The target is a YbaB/EbfC family protein from Actinomycetes, a member of a group of small bacterial DNA-binding proteins. The binding site is mostly helical, with nonpolar side chains lying among charged and polar ones, and it takes in a few loop residues as well. The binder is a 73-residue miniprotein with two helices joined by a loop.

The target sequence, which may be one domain of the full protein, is: MVNVMGQTPEDAMRILQERIDEAQRQAQGARDFVEALQKARITGHDSRSEIEVEVNSDGRMVNIEIDEQALEGSASDLEQAIMEAYADAGNNMREFVRQRATECYGDKVGLMRGYLDNLDATLGSLGR

The starting binder is: RRRRHRRRFDDEDDEERLLRRLSQLFTAVVVDNVAQLREDFPGVSPRLLRAAIAIFVAIMADEFREALAEIIE

Every structure and binding outcome here is a prediction from a modeled interface, not a measurement.

At the start, the binder's first helix runs along target residues from A12 to R31, and its loop sits by R31, V34 and E35. Its second helix meets the target's Y105, K108 and Y115 and runs back toward A12. Each design makes one replacement in the best design so far and is compared with it.

We begin with R8->G, in the binder's first helix, which our calculations indicate is neutral toward complex formation. Neither the arginine nor the glycine keeps a steady contact with the target, so there is probably little to lose by removing this side chain. The starting design stays in place.

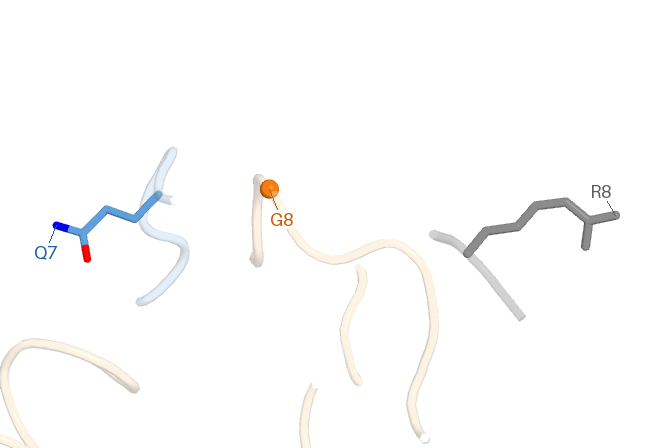
The binder's R8->G and the target's Q7, with the old binder laid onto the new pose; in close-ups the old side chain is gray, the new one orange and target residues blue. Each close-up shows one of several predicted models, with close polar atoms joined by dashes; only those that persist from model to model count as bonds in the text.

With I71->H, near the end of the second helix, predicted affinity is lower. The isoleucine rests against the target's A12 and I15, while the histidine variant cannot be placed on the target reliably. A polar ring is plausibly a poor partner for those nonpolar side chains, and we keep I71.

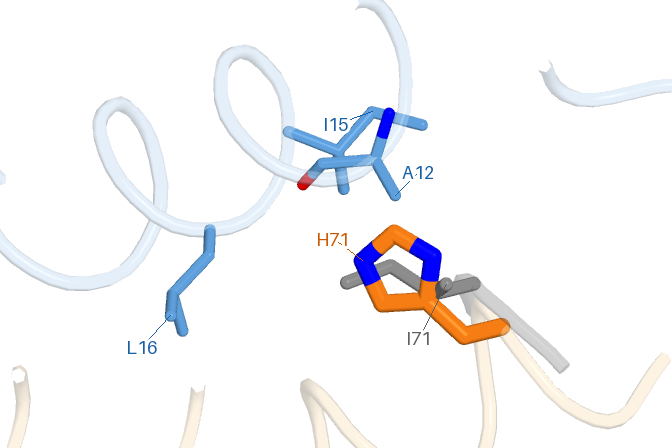
I71->H with the target's A12, I15 and L16, the variant laid onto the earlier design's pose.

Between the starting design and its E73->L variant, neither is predicted to be the better binder. This is the binder's C-terminal residue, where glutamate only grazes the target's M5 and leucine finds no lasting partner. A greasy side chain seems to offer little if it has nothing to settle against, and E73 stays.

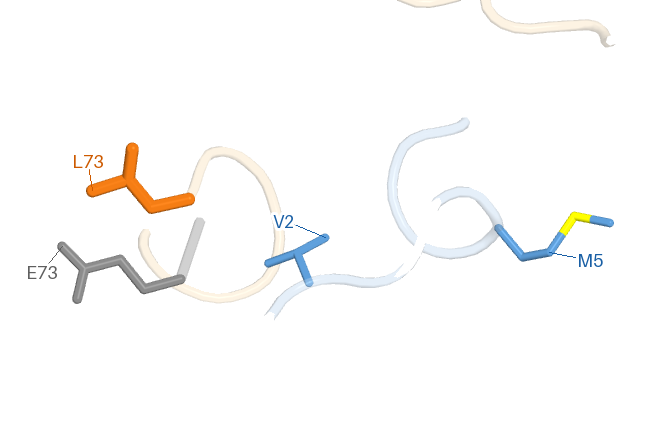
E73->L with the target's V2 and M5.

The sequence containing E66->L, in the second helix, is expected to bind about as tightly as before. The glutamate's salt bridge to the target's R19 gives way to nonpolar contact with the same arginine, and the binder's E63 loses a hydrogen bond to the target's Q26. Arginine has a hydrocarbon stretch beneath its charged tip, so the new contact may offset the losses. The replacement is not kept.

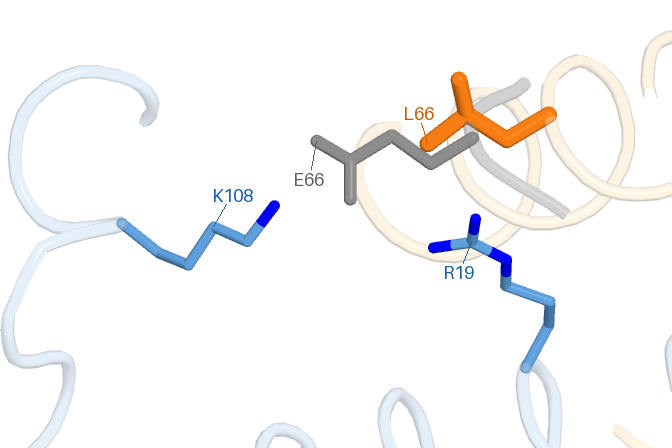
E66->L with the target's R19 and K108.

Make the replacement A51->L, earlier in the second helix, and predicted binding goes up sharply. The alanine touches the target's Y115, whereas the leucine reaches F33 and L119, probably filling nonpolar space that a methyl group cannot.

The whole pose shifts too. The binder's N33 and L37 gain contact with the target's A27 and A30, respectively, and its S45 forms a hydrogen bond to D58. Meanwhile, the binder's L22 leaves the target's M13, and its E63 leaves A23 and Q26. The benefit may come from this reseating as well as from the leucine's own contacts. This becomes the best design so far, and L51 is carried forward.

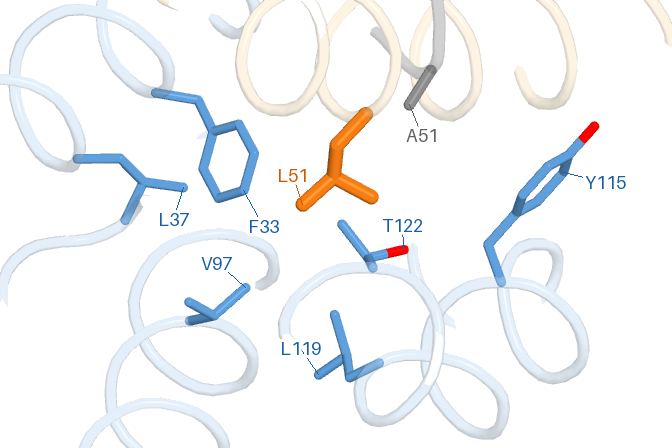
A51->L with the target's F33, L37, V97, Y115, L119 and T122.

For F41->I, in the binder's connecting loop, the calculations indicate that complex formation is strongly disfavored. The phenylalanine lies across the target's R31, V34 and E35, and with isoleucine no dependable arrangement of the complex emerges. Both are hydrophobic, which suggests that the ring's breadth and flat shape matter here. We keep F41.

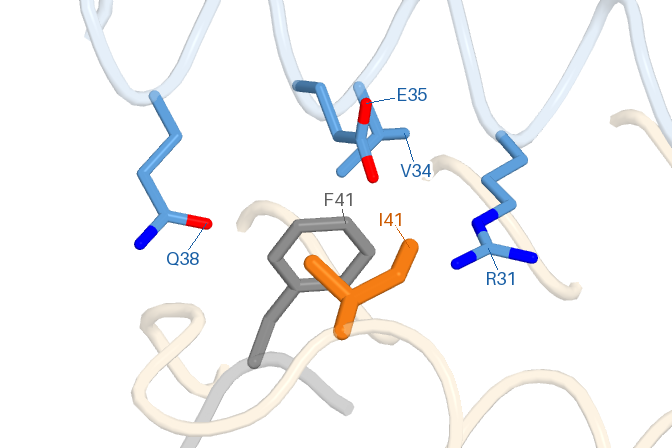
F41->I with the target's R31, V34, E35 and Q38.

The F56->Q variant, altered in the second helix, has lower predicted affinity than the best design so far. Phenylalanine contacts the target's Q26 and A27, but glutamine holds on to A27 alone. The pose shifts, bringing the binder's L18 and L22 against the target's P9 and M13 while its N33 and L37 let go of A27 and A30. A flexible amide likely covers this stretch of helix less well than an aromatic ring, and the replacement is dropped.

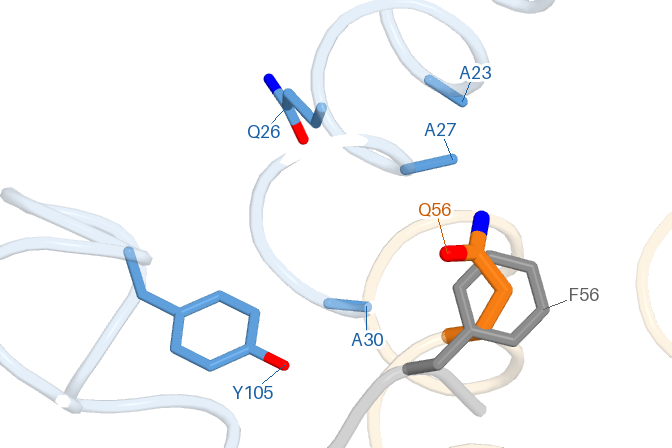
F56->Q with the target's A23, Q26, A27, A30 and Y105.

Set E15->D against the best design so far and the prediction favors neither. In this first-helix position, both acids touch the target's V4, so the shorter one preserves both charge and contact. Elsewhere, the binder's L51 picks up the target's Y115, and its R47 loses a hydrogen bond to the backbone of the target's D58. E15 remains.

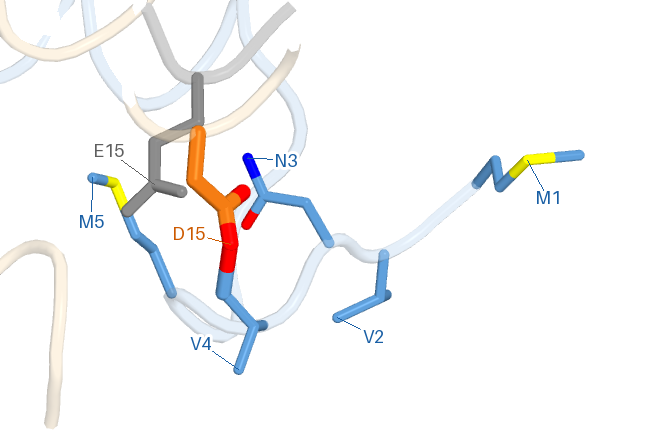
E15->D with the target's M1, V2, N3, V4 and M5.

A sequence containing E12->R, also in the first helix, binds with essentially unchanged tightness in the model. Neither side chain engages the target steadily, which probably explains why reversing the charge matters so little. The bond from the binder's R47 to the target's D58 disappears here too, at no evident cost. We stay with E12.

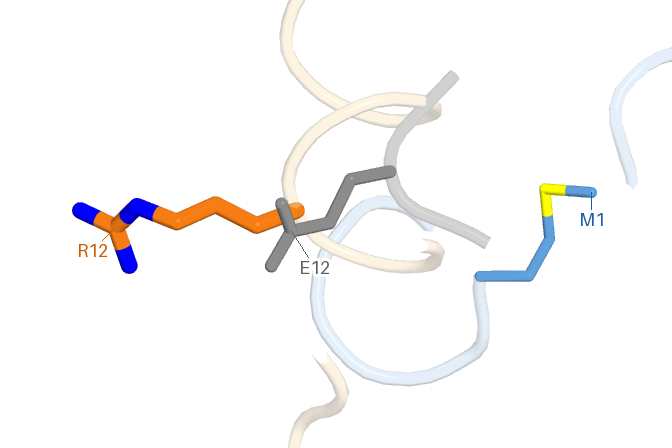
E12->R with the target's M1.

With L25->Q, further along the first helix, predicted binding goes down. Leucine and glutamine both touch the target's I20, but a polar amide is presumably a poorer match for isoleucine. New contacts form elsewhere with the target's M13 and R31, while the binder's A52 and A58 lose touch with the target's F33 and M112, so the cost may not be purely local. L25 is retained.

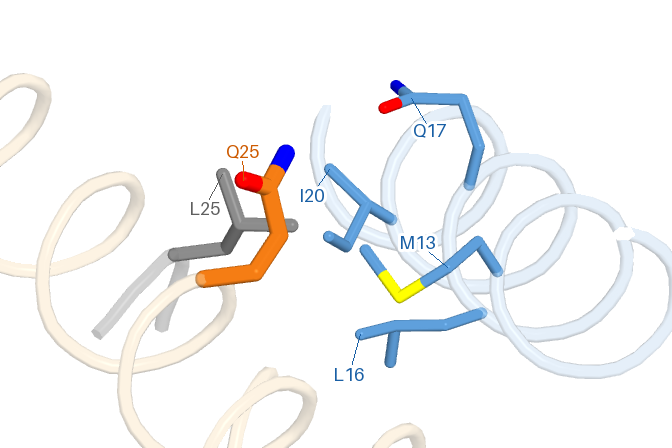
L25->Q with the target's M13, L16, Q17 and I20.

Our calculations find A67->P, late in the second helix, roughly neutral for complex formation. The alanine touches the target's R19, and the proline has no steady partner. The binder's E66 also loses its salt bridges to R19 and K108, and its E70 leaves I15, while its F26 and L51 gain the target's R19 and Y115.

Proline usually disturbs a helix, so the even result is a little surprising. Perhaps the gains balance the losses, or this end of the helix has some freedom. The replacement is not adopted.

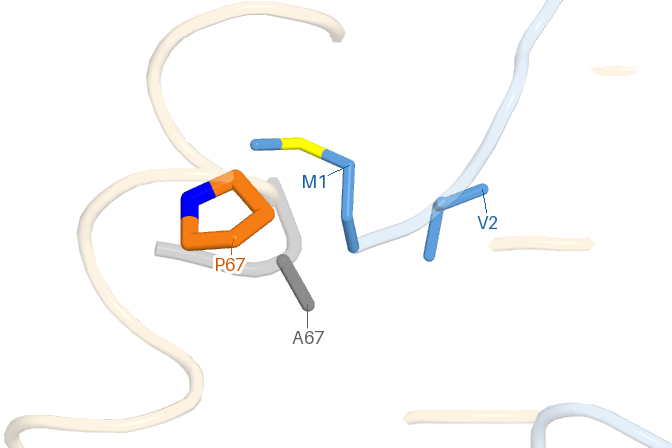
A67->P with the target's M1 and V2, the old binder laid onto the new pose.

The R6->K variant, changed near the binder's N-terminus, has a predicted affinity similar to that of the best design so far. It swaps one positive side chain for another at a position with no sustained target contact. The small changes elsewhere are those seen with E15->D, and R6 stays.

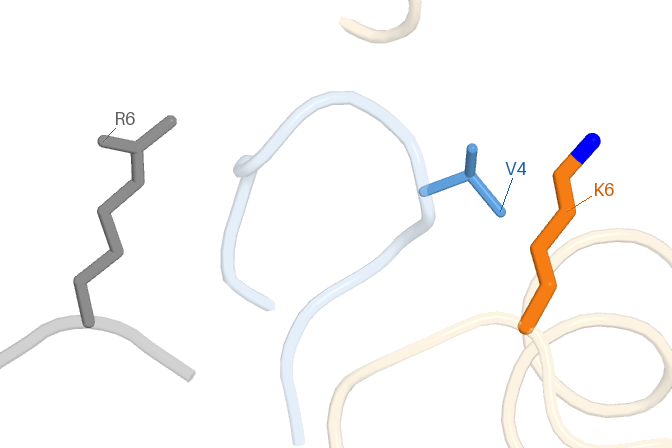
R6->K with the target's V4, the old binder laid onto the new pose.

Returning to the second helix with L51->V, the better predicted binder of the pair is the best design so far, by a wide margin. Leucine contacts the target's F33 and L119, whereas the valine variant has no trustworthy bound position. Valine is shorter and branches right beside the backbone, which also makes it less comfortable in a helix. Taken with the original alanine, this suggests that the site needs leucine's reach, so L51 stays.

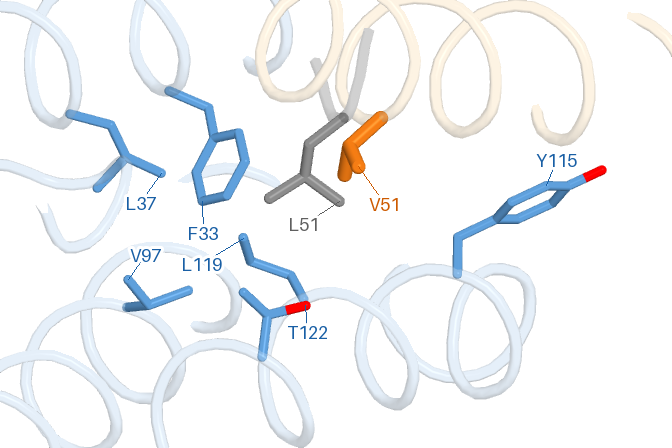
L51->V with the target's F33, L37, V97, Y115, L119 and T122.

The sequence containing L25->F is predicted to bind more loosely. Leucine touches the target's I20, and phenylalanine extends this to M13 and L16, so the contacts do not explain the decline. The binder's R47 loses its bond to the target's D58, but that also happens in neutral designs. Since glutamine fares worse here too, the position may prefer a nonpolar side chain of moderate size. We keep the leucine.

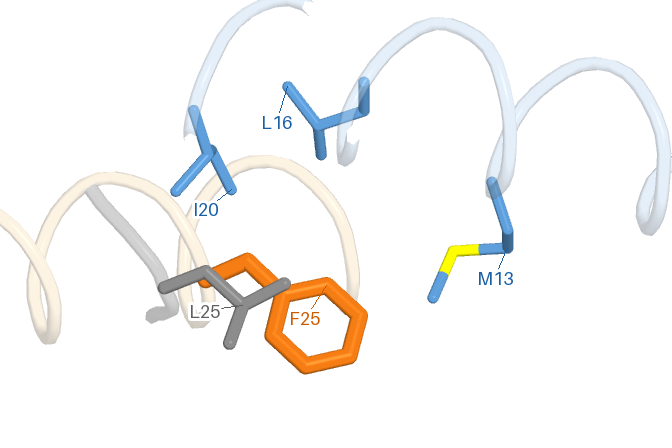
L25->F with the target's M13, L16 and I20.

What happens with A54->Q, in the second helix, is that predicted binding falls steeply. Both side chains touch the target's Y115. The binder's L51 and I55 gain contact with that tyrosine as well, while its A58 loses the target's M112 and its R47 loses D58. These changes hardly account for so large a drop, though a long polar side chain may fit badly where a methyl group sits close to the ring. A54 stays.

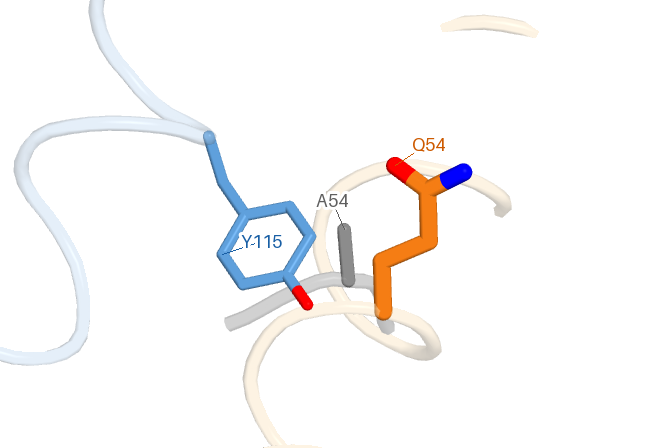
A54->Q with the target's Y115.

The calculations indicate that F56->Y, in the second helix, strongly favors complex formation. Tyrosine keeps phenylalanine's contacts with the target's Q26 and A27 and adds a hydrogen bond to the backbone of A23. In the first helix, the binder's L18, L22 and F26 gain the target's M5, M13 and R19, respectively, although the R47 bond to D58 is lost.

Glutamine can form hydrogen bonds too, yet it does worse than phenylalanine here. The likely advantage of tyrosine is that it keeps the ring and also places a hydroxyl within reach of the target's backbone. This is now the best design so far, carrying both L51 and Y56.

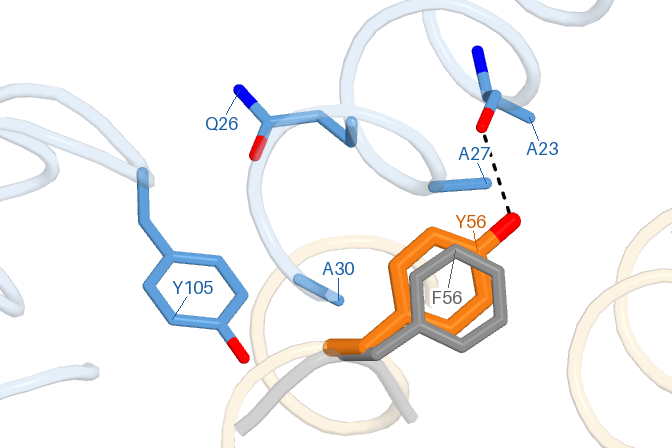
F56->Y with the target's A23, Q26, A27, A30 and Y105.

For the E63->W variant, further down the second helix, computed affinity is lower. The glutamate forms salt bridges with the target's R19 and K108, despite lying near the like-charged E22. Tryptophan leans against E22, Q26 and K108 but cannot pair with a charge. The binder's E66 also loses its bridge to R19, and its E15 and L18 leave the target's M5. The salt bridges seem to be worth more than relief from the nearby negative charge, and E63 is kept.

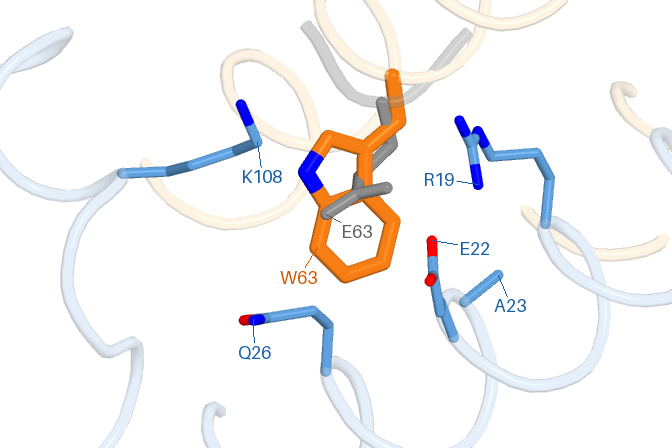
E63->W with the target's R19, E22, A23, Q26 and K108.

Comparing A52->Y, in the second helix, with the best design so far, the prediction strongly prefers the existing design. The alanine sits against the target's F33, and its backbone forms a hydrogen bond with Y105. Tyrosine gives up both and lies against A30, R31 and V34 instead. The pose shifts, with new contacts to the target's A12, R19 and A23, but the binder's E15 and L18 leave M5 and its F26 leaves L16. The ring is probably too large for the alanine's space, and A52 stays.

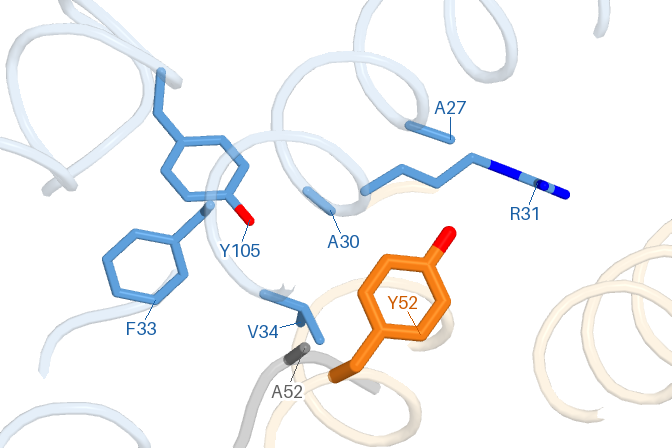
A52->Y with the target's A27, A30, R31, F33, V34 and Y105.

The sequence containing M60->W, also in the second helix, is expected to bind much more loosely. Methionine lies against the target's A23 and Q26, while tryptophan contacts I20, A23 and Q24. Some contacts appear elsewhere, but the binder's F26 loses the target's L16 and R19, and its N33 loses a hydrogen bond to Q24. The rigid, bulky ring may crowd a surface that the binder's first helix also uses. We keep M60.

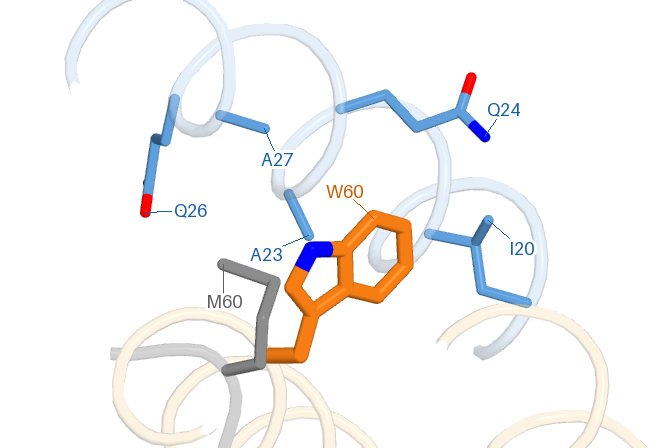
M60->W with the target's I20, A23, Q24, Q26 and A27.

The best design overall carries A51->L and F56->Y. It is predicted to bind far better than the starting design, and its interface is modeled with confidence.

Its sequence is: RRRRHRRRFDDEDDEERLLRRLSQLFTAVVVDNVAQLREDFPGVSPRLLRLAIAIYVAIMADEFREALAEIIE

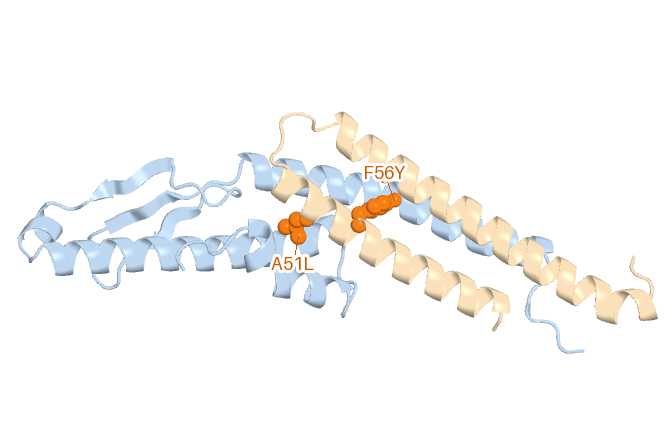
The whole final complex, with the target in pale blue, the binder in pale orange and the side chains that differ from the start as orange spheres.

For this target, the predictions favor well-fitted nonpolar contacts supported by a few polar ones. Binder position 51 does best with leucine, long enough to reach the target's F33 and L119. Position 56 does best with tyrosine, its ring against the target's Q26 and A27 and its hydroxyl available to the backbone of A23. The binder's loop favors the aromatic F41 across R31, V34 and E35, and its I71 supplies a nonpolar partner for A12 and I15. An acid at position 63 suits the target's R19 and K108.

Around those positions, the predictions favor restraint in size: alanine at binder positions 52 and 54, leucine at 25 and flexible methionine at 60. They argue against bulky rings at 25, 52, 60 and 63, against glutamine at 25, 54 and 56, and against histidine at 71. Staying hydrophobic is not enough either, as isoleucine at 41 and valine at 51 show. The replacements tried at 6, 8, 12, 15, 66, 67 and 73 make little predicted difference, so the care belongs with the side chains that fit closely against the target's helices.